# A helical minibinder against a pyridoxamine 5'-phosphate oxidase putative domain

The binder covers a stretch of β-strands and the adjoining loops, a surface where aromatic and aliphatic side chains lie among charged ones. It belongs to a pyridoxamine 5'-phosphate oxidase putative domain-containing protein from the Terrabacteria group.

Target sequence: MSTQQFTRNIDLDSARDLLERVPRACIGFADAQGPQAQPVTFVWLDKRYFIGIPDAVKRQPDAGQEVVLLVDEGVFFYDLRAVYVRGHVQPTLPPPNAQGSHRWFELFPIKIVAWDYGTLHEVEVPDEH

Starting binder, 94 residues in four helices: SDEKILEVLEKMFELMRKIVKKTGDKFLDALAKQAEELFEELKDSDDDDESEELLERLQKILNFYFMIYFEESDDEEIISEFDEFFLELKKAYQ

Backbone model:
């Protein structure tokens, strides 16, 4: 019911370069030990989301598990550009040029949100015109 | 700049602590704990490369925390305070 609103959401197409360029991301999920977040290797290929987690990491998501992925750049929220993806993961073969001993997952999105906080601005109540 | 970064961190932790008092969300509480631990490590660091790495990790956790909160919460008061802070910060530095 606020008469002021802030705009931070952008079309996903406006964040395509971010998905194509940024090779590191963060995922969050819950397991028997509770919720956690961790860094991951990220690859966006053919509009598909691939996540690599080193084999040595003990806490891996289960097949079909819901996770949240954040792919971001910028200095905190001052000029943040980000893509937030909620979805389910399935084990998959490594994408092309994958390095190291990682377990790979494909993330199948349920919800995708893209932000550009550098363009944040206040909008007025609609009934002004 | 280091002054801008410190100002941002202070505000984000202020708001995060308000959220922790208002919510019982165990996932957000765990992220807040990770952020606090990283911040303590950052304050104790005296090596520039270590500090930059810690700051990057802290940034990732805080960005993750607030994006989850913004996407899952109806508490417009805290969200508005966050947005107003960054809007005013941008005006001051442009």
């Amino acid at each position: 019911m606020s008469t002021q609103q802030f705009t931070r959401n952008i079309d996903l197409d406006s964040a395509r370069d971010l998905l194509e360029r940024v090779p590191r991301a963060c995922i969050g999920f819950a397991d028997a030990q509770g919720p956690q977040a961790q860094p991951v290797t990220f690859v966006w290929l053919d509009k598909r989301y691939f996540i690599g987690i080193p084999d040595a990491v003990k806490r891996q998501p289960d097949a079909g598990q819901e996770v949240v992925l954040l792919v971001d750049e910028g200095v905190f929220f001052y000029d943040l550009r980000a893509v937030y993806v909620r979805g389910h993961v399935q084990p998959t073969l490594p994408p092309p040029n994958a390095q190291g001993s990682h377990r790979w997952f494909e993330l199948f999105p349920i919800k995708i949100v893209a932000w550009d906080y550098g363009t944040l601005h206040e909008v007025e109540v609609p009934d002004e015109h | 700049s280091d002054e801008k970064i410190l100002e941002v961190l202070e505000k984000m932790f202020e708001l995060m602590r308000k959220i922790v008092k208002k919510t019982g969300d165990k996932f957000l509480d765990a992220l807040a704990k990770q952020a606090e631990e990283l911040f303590e490590e950052l304050k104790d660091s005296d090596d520039d490369d270590e500090s930059e790495e810690l700051l990057e990790r802290l940034q990732k956790i805080l960005n993750f925390y607030f994006m989850i909160y913004f996407e899952e919460s109806d508490d417009e008061e805290i969200i508005s305070e966050f947005d107003e802070f960054f809007l005013e910060l941008k005006k001051a530095y442009q």

Every structure and binding outcome described here is predicted by computation, not measured. Each mutant is built from and compared with the parent sequence, the best design so far, and its changes carry forward only where stated.

## Helices 2 and 3 against the strands

The first mutant combines R57K and I68H in helix 3, where R57 has no stable partner and I68 only grazes target Y84. It is predicted to bind better and becomes the parent sequence. H68 rests against target Y84 and hydrogen-bonds to it, a likelier source of the gain than K57's marginal contact with target P39, although neither is tested alone.

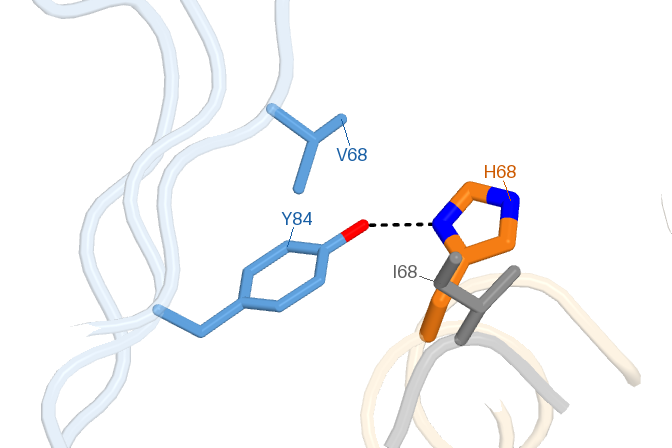
I68H beside target V68 and Y84, with the old side chain in gray, the new one in orange and target residues in blue. Here and below, any dashes link polar atoms that lie close in one sampled model; the text goes by what most predictions agree on, which may be fewer bonds.

L31I alters a helix 2 residue that lies against target Q36 and A37. The change is expected to help and is kept. Isoleucine has the same partners, but binder F27 now reaches target F29 and binder Q34 reaches target Q36, suggesting that the β-branched shape seats the helix more closely.

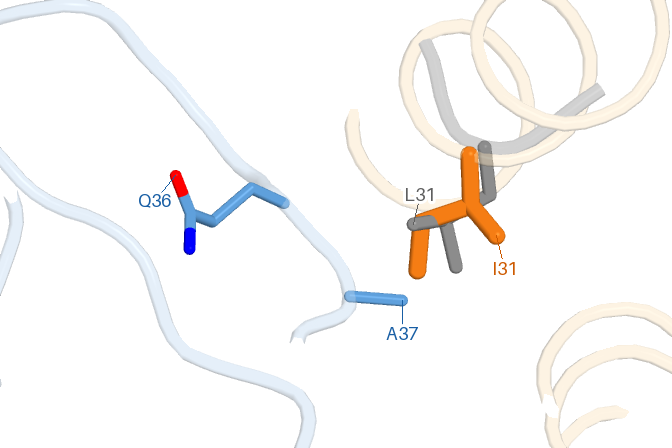
L31I with target Q36 and A37.

## Position 71 and the surrounding helices

I5T, E71Q and D83S come together. Binder I5 touches target F76; E71, in helix 3, contacts target Y84, K111, V113 and W115; D83, in helix 4, contacts target F6, R8, Y117 and L120. The mutant comes out behind in the prediction. T5 keeps its contact, Q71 loses the bonds to target K111, and S83 has only a hydrogen bond to target R8. Losing the aspartate's salt bridge to that arginine may contribute.

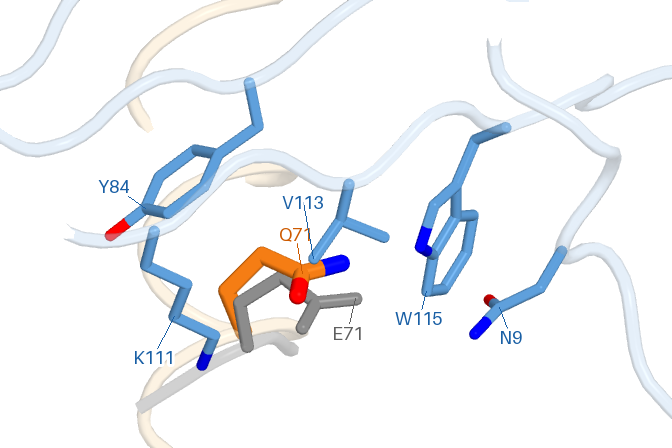
E71Q among target Y84, K111, V113 and W115.

The next mutant reverts position 31 with I31L and adds E71F, opposite target K111, and F82I, where the binder's ring meets target F77 and Y117. It is predicted to bind worse. F71 retains nonpolar contacts without the polar bonds, and I82 scarcely reaches the target. Both are plausible costs, as is undoing the favorable isoleucine at 31.

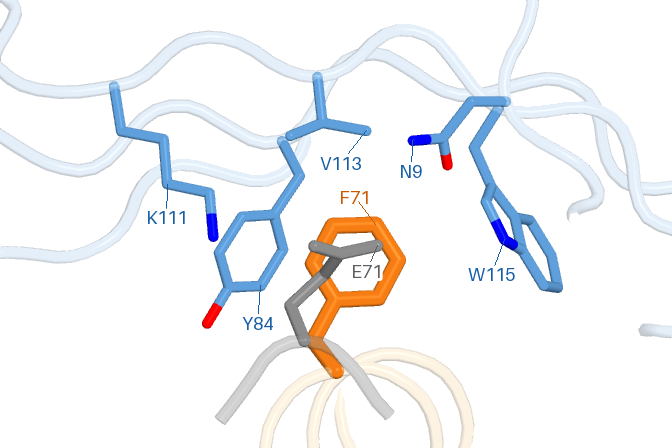
E71F with target Y84, K111, V113 and W115.

I31S and E71Y revisit those sites along with K60Y, which replaces a helix 3 lysine that forms a salt bridge with target D72. The combination is predicted to be severely damaging. Y60 shifts toward target R24, A25 and P39, Y71 hydrogen-bonds to target K111, and S31 nearly loses contact. The new rings apparently cannot make up for the lost pairing with D72 and the looser helix 2.

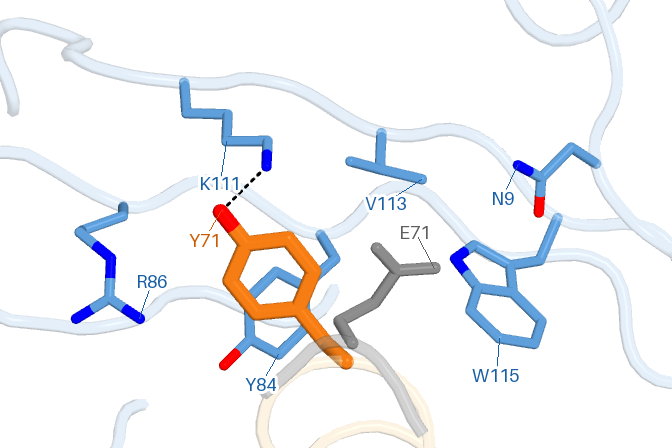
E71Y near target Y84, R86, K111 and V113.

## The hydrophobic face of helix 3

F70N and L89H make two binder residues polar: F70, against target R8 and W115, and L89, against target Y78. Together they are expected to hurt. N70 touches only W115, while H89 stays beside Y78. Polar side chains probably cover these aromatic surfaces less well.

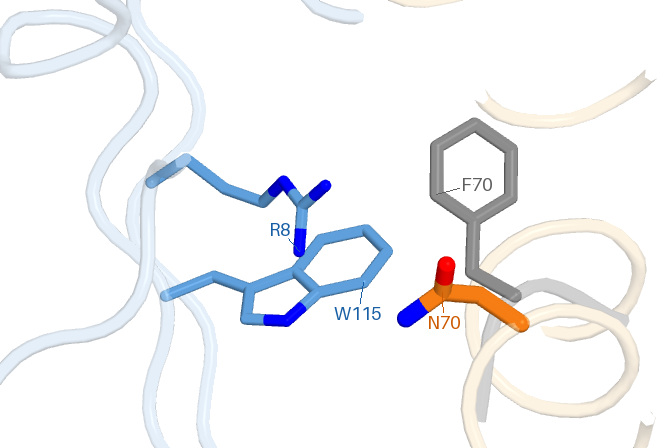
F70N beside target R8 and W115.

F27R, F64M and L89M follow. Binder F27 covers target G28, F29 and P35; F64 covers target C26 through G28, V68 and L70; L89 meets target Y78. This mutant is predicted to bind worse. Both methionines keep much the same partners, but R27 retains only P35, so a charge on this largely nonpolar patch is a reasonable suspect.

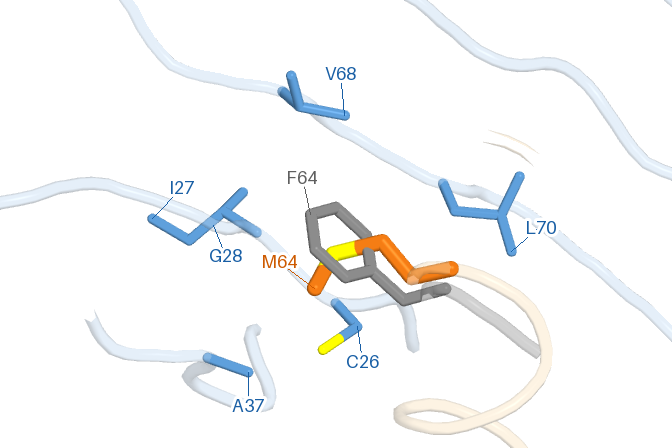
F64M over target C26, I27, G28, A37, V68 and L70.

N63W, F86V and K90Y alter residues facing the target's loops. Binder N63 hydrogen-bonds to target D72 and touches F76, F77 and L80, while binder F86 and K90 both contact target Y78 and Y117. The prediction puts the mutant far behind. W63 keeps only L80, V86 only Y117, and Y90 makes none of the lysine's backbone hydrogen bonds. Tryptophan may be too large for its site and valine too small.

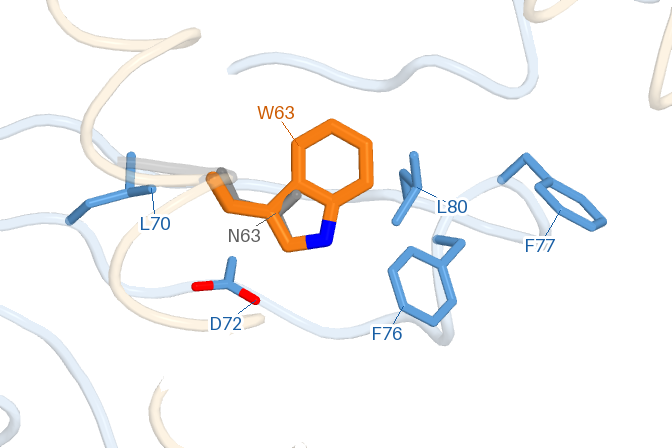
N63W among target D72, F76, F77 and L80.

Q34A, F70L and E76H replace a glutamine hydrogen-bonded to the backbone of target A37, the ring beside target R8 and W115, and a glutamate with no stable contact. They are expected to hurt greatly. A34 leaves the interface, binder L70 trades target R8 for F77, and H76 remains unengaged. The lost hydrogen bond and the lost ring could both matter.

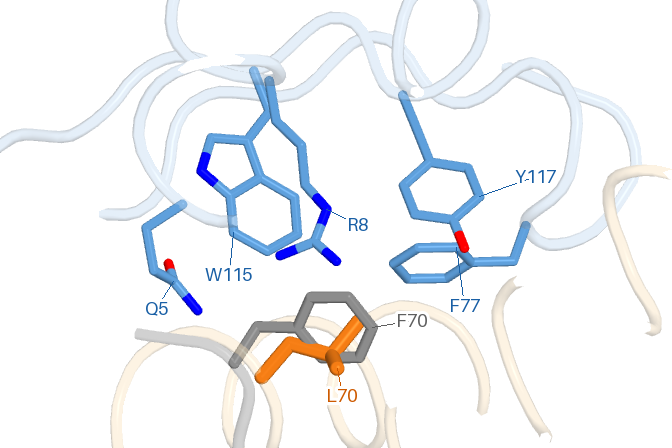
F70L with target R8, F77, W115 and Y117.

Q34E, K60G and F64N change the binder's partners for target A37, D72 and the C26 patch, respectively. The mutant is predicted to bind far worse. It cannot be placed reliably on the target, so its contacts are unknown. On chemical grounds, glycine removes a salt bridge and may weaken helix 3, while asparagine is poorly suited to a hydrophobic site.

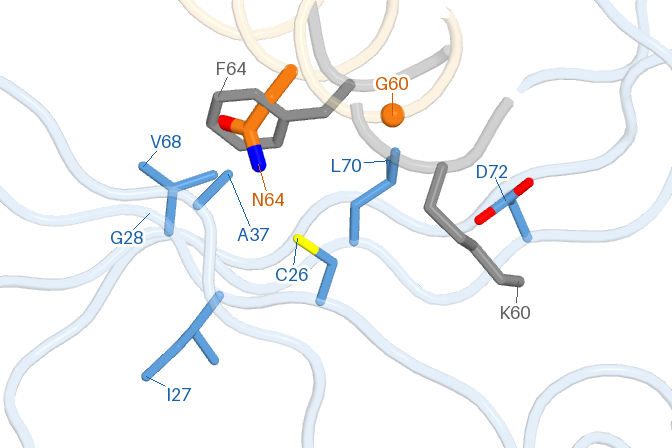
F64N and K60G with target C26, I27, V68, L70 and D72.

## Helix 4 and its neighbors

In the mutant K4I, E71M, F82Y, the original binder residues respectively skim target Y78, bond to target K111 and W115, and lie against target F77 and Y117. It comes out behind in the prediction. I4 has no stable contact, Y82 keeps both partners, and M71 makes only nonpolar contacts. Losing the backbone hydrogen bond with K111 may be part of the cost.

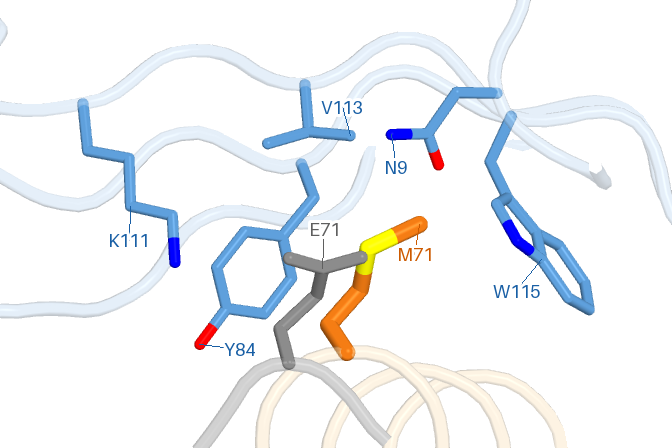
E71M among target Y84, K111, V113 and W115.

F82Y appears again with I31V, opposite target Q36 and A37, and E84D, at a residue in slight contact with target Q4 and F6. The set is predicted to be damaging. V31 reaches only A37, and neither Y82 nor D84 holds a contact. Valine may be too short, though the disengaged ring is also a candidate.

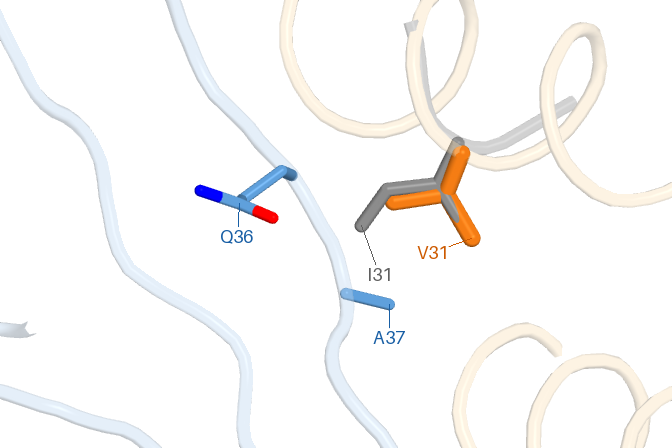
I31V beside target Q36 and A37.

F66A, E71K and E84F affect a binder ring against target F77, the glutamate paired with target K111, and the marginal contact with target Q4 and F6. Predicted binding is much worse. A66 still touches F77, K71 largely withdraws, and F84 finds no partner. Repulsion between the lysines and lost bulk at 66 are both plausible causes.

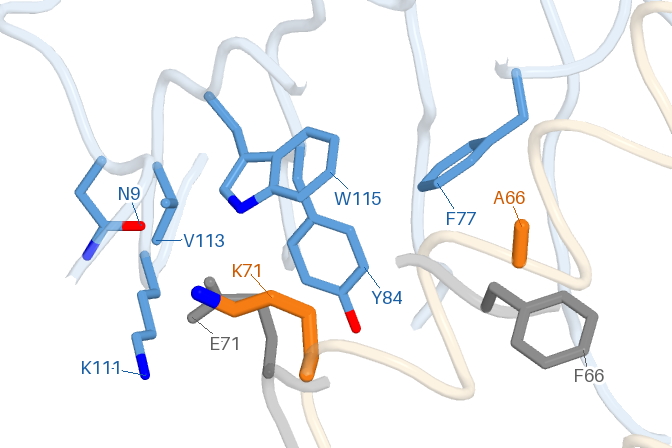
E71K and F66A with target F77, Y84, K111 and V113.

F64L, E71Q and K90R change the residues facing the target's C26 patch, K111 and the backbone of Y117 and G118, respectively. The mutant comes out ahead in the prediction, and all three changes enter the parent sequence. L64 preserves most of the hydrophobic contact, Q71 here keeps the backbone hydrogen bond to K111 without the salt bridge, and R90 bonds to the backbone of target G118 and L120. Arginine's reach may help, but the credit cannot be divided.

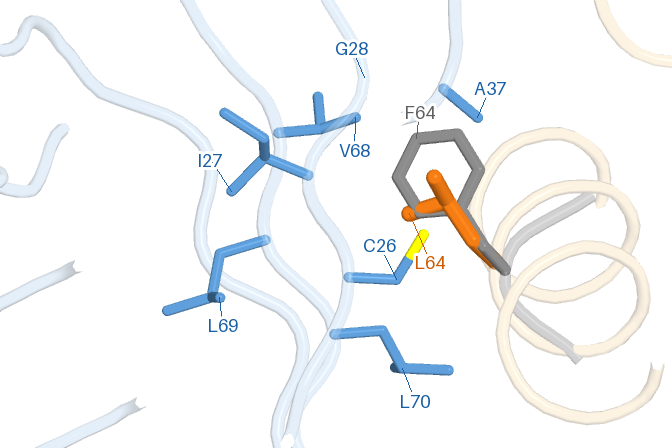
F64L over target C26, I27, G28, V68 and L70.

## Around the target's aromatic loop

F66A is now made alone, removing the binder ring next to target F77. It is predicted to be highly damaging. Alanine still contacts F77, but binder V8 and M12 lose target F76, and M12 loses F77 as well. The phenylalanine seems to support the way helix 1 meets this loop.

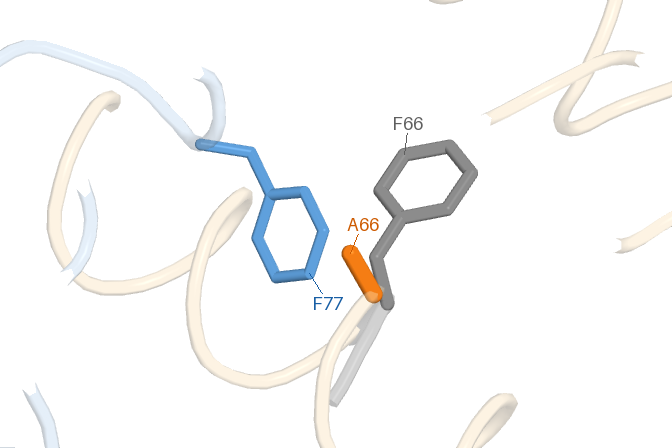
F66A beside target F77.

E56Y and Q59R lie in helix 3, where E56 forms a salt bridge with target R24 and Q59 touches target V75 and hydrogen-bonds to the F76 backbone. The pair is expected to hurt. Y56 leans on R24, and R59 keeps only V75. Since binder E53 takes over the salt bridge, the weaker hold on F76 may matter more.

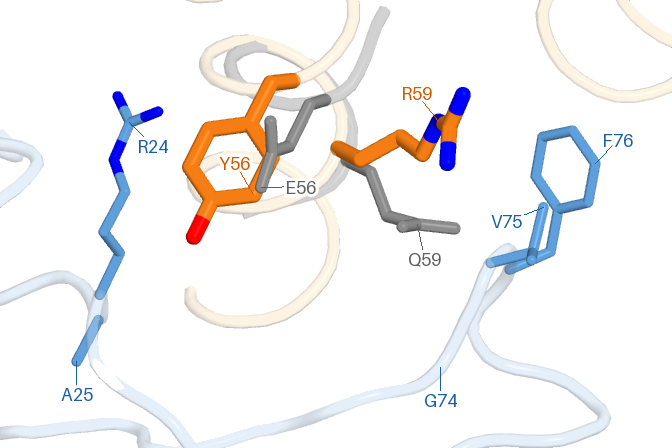
Q59R and E56Y with target R24, V75 and F76.

L9F, N63V and F70V alter the binder's contacts with target F76, D72 and W115, respectively. The mutant falls far behind in the prediction. F9 has no stable contact, V70 stays near W115, and V63 touches target L70, F76 and L80. Valine cannot supply asparagine's side-chain hydrogen bond, which may add to the effect of losing the ring at 70.

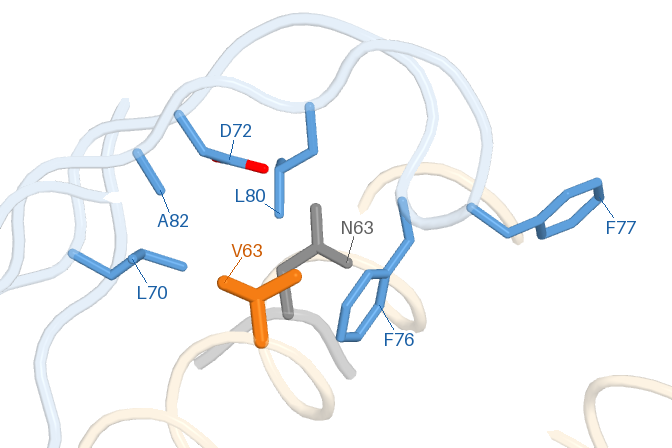
N63V among target L70, D72, F76, F77 and L80.

M12E, K57P and I79K replace a helix 1 methionine against target F76 and F77, a lysine against target P39, and an isoleucine that brushes target R8. The combination is predicted to be advantageous and is carried forward. E12 hydrogen-bonds to the F77 backbone, and binder N63 gains a bond to the backbone of target V75, while P57 and K79 make little or no contact. Backbone recognition may explain the gain, though no change is isolated and the contacts do not explain why proline is tolerated in helix 3.

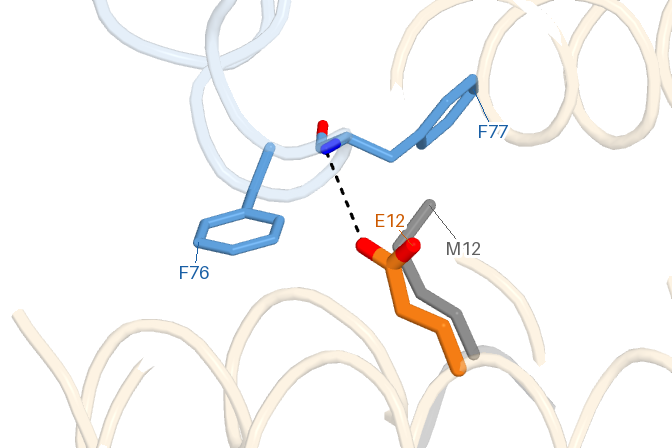
M12E beside target F76 and F77.

F27L, F66Y and Q94E change the ring over target G28, F29, P35 and V68, the ring against target F77, and the terminal residue hydrogen-bonded to target D79. The mutant is predicted to bind worse. L27 keeps only G28 and F29, Y66 still meets F77, and E94 loses its bond. Reduced coverage at 27 and repulsion from D79 are possible reasons.

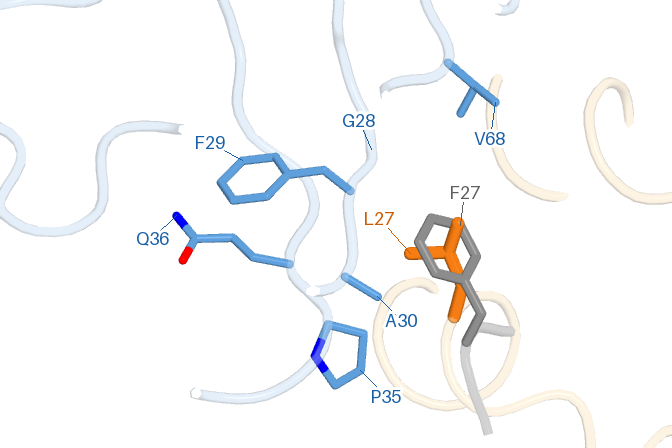
F27L with target G28, F29, P35 and V68.

## The interface as a whole

The best design overall carries M12E, L31I, R57P, F64L, I68H, E71Q, I79K and K90R relative to the start. It is predicted to bind far better than the starting binder, and its interface is modelled with confidence.

Final sequence: SDEKILEVLEKEFELMRKIVKKTGDKFLDAIAKQAEELFEELKDSDDDDESEELLEPLQKILNLYFMHYFQESDDEEIKSEFDEFFLELRKAYQ

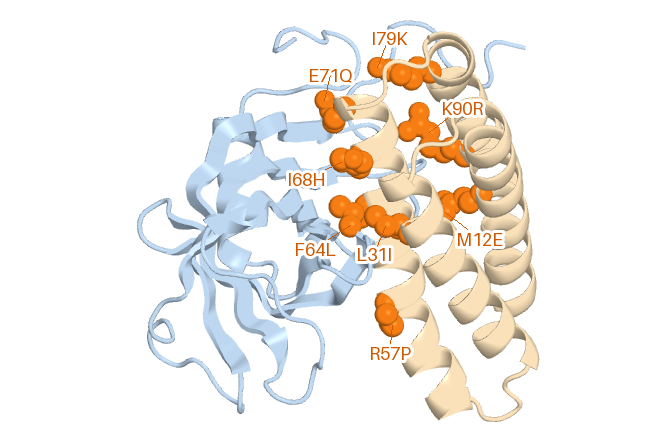
The final complex, with the target in pale blue, the binder in pale orange and side chains that differ from the start as orange spheres.

The predictions favor a binder that surrounds target F76, F77 and Y78 with hydrophobic side chains, here V8, L9, F66, F82, F86 and L89, while E12 and N63 hydrogen-bond to the loop's backbone. Over the strands they favor phenylalanine at binder positions 27 and 70, isoleucine at 31, and a hydrophobic residue such as leucine at 64. The evidence is most direct for I31 and F66, the only positions changed alone.

Around these contacts, the favored design pairs binder E56, K60, D83 and R90 with the opposite charges of target R24, D72, R8 and D79. Binder Q34, H68 and Q71 add hydrogen bonds to target A37, Y84 and K111. Mostly on the evidence of combined changes, the predictions argue against shrinking the binder's rings at 27, 66, 70 and 86, placing a polar residue at 64, replacing K60 or N63, and putting an aromatic, nonpolar or positive side chain at 71.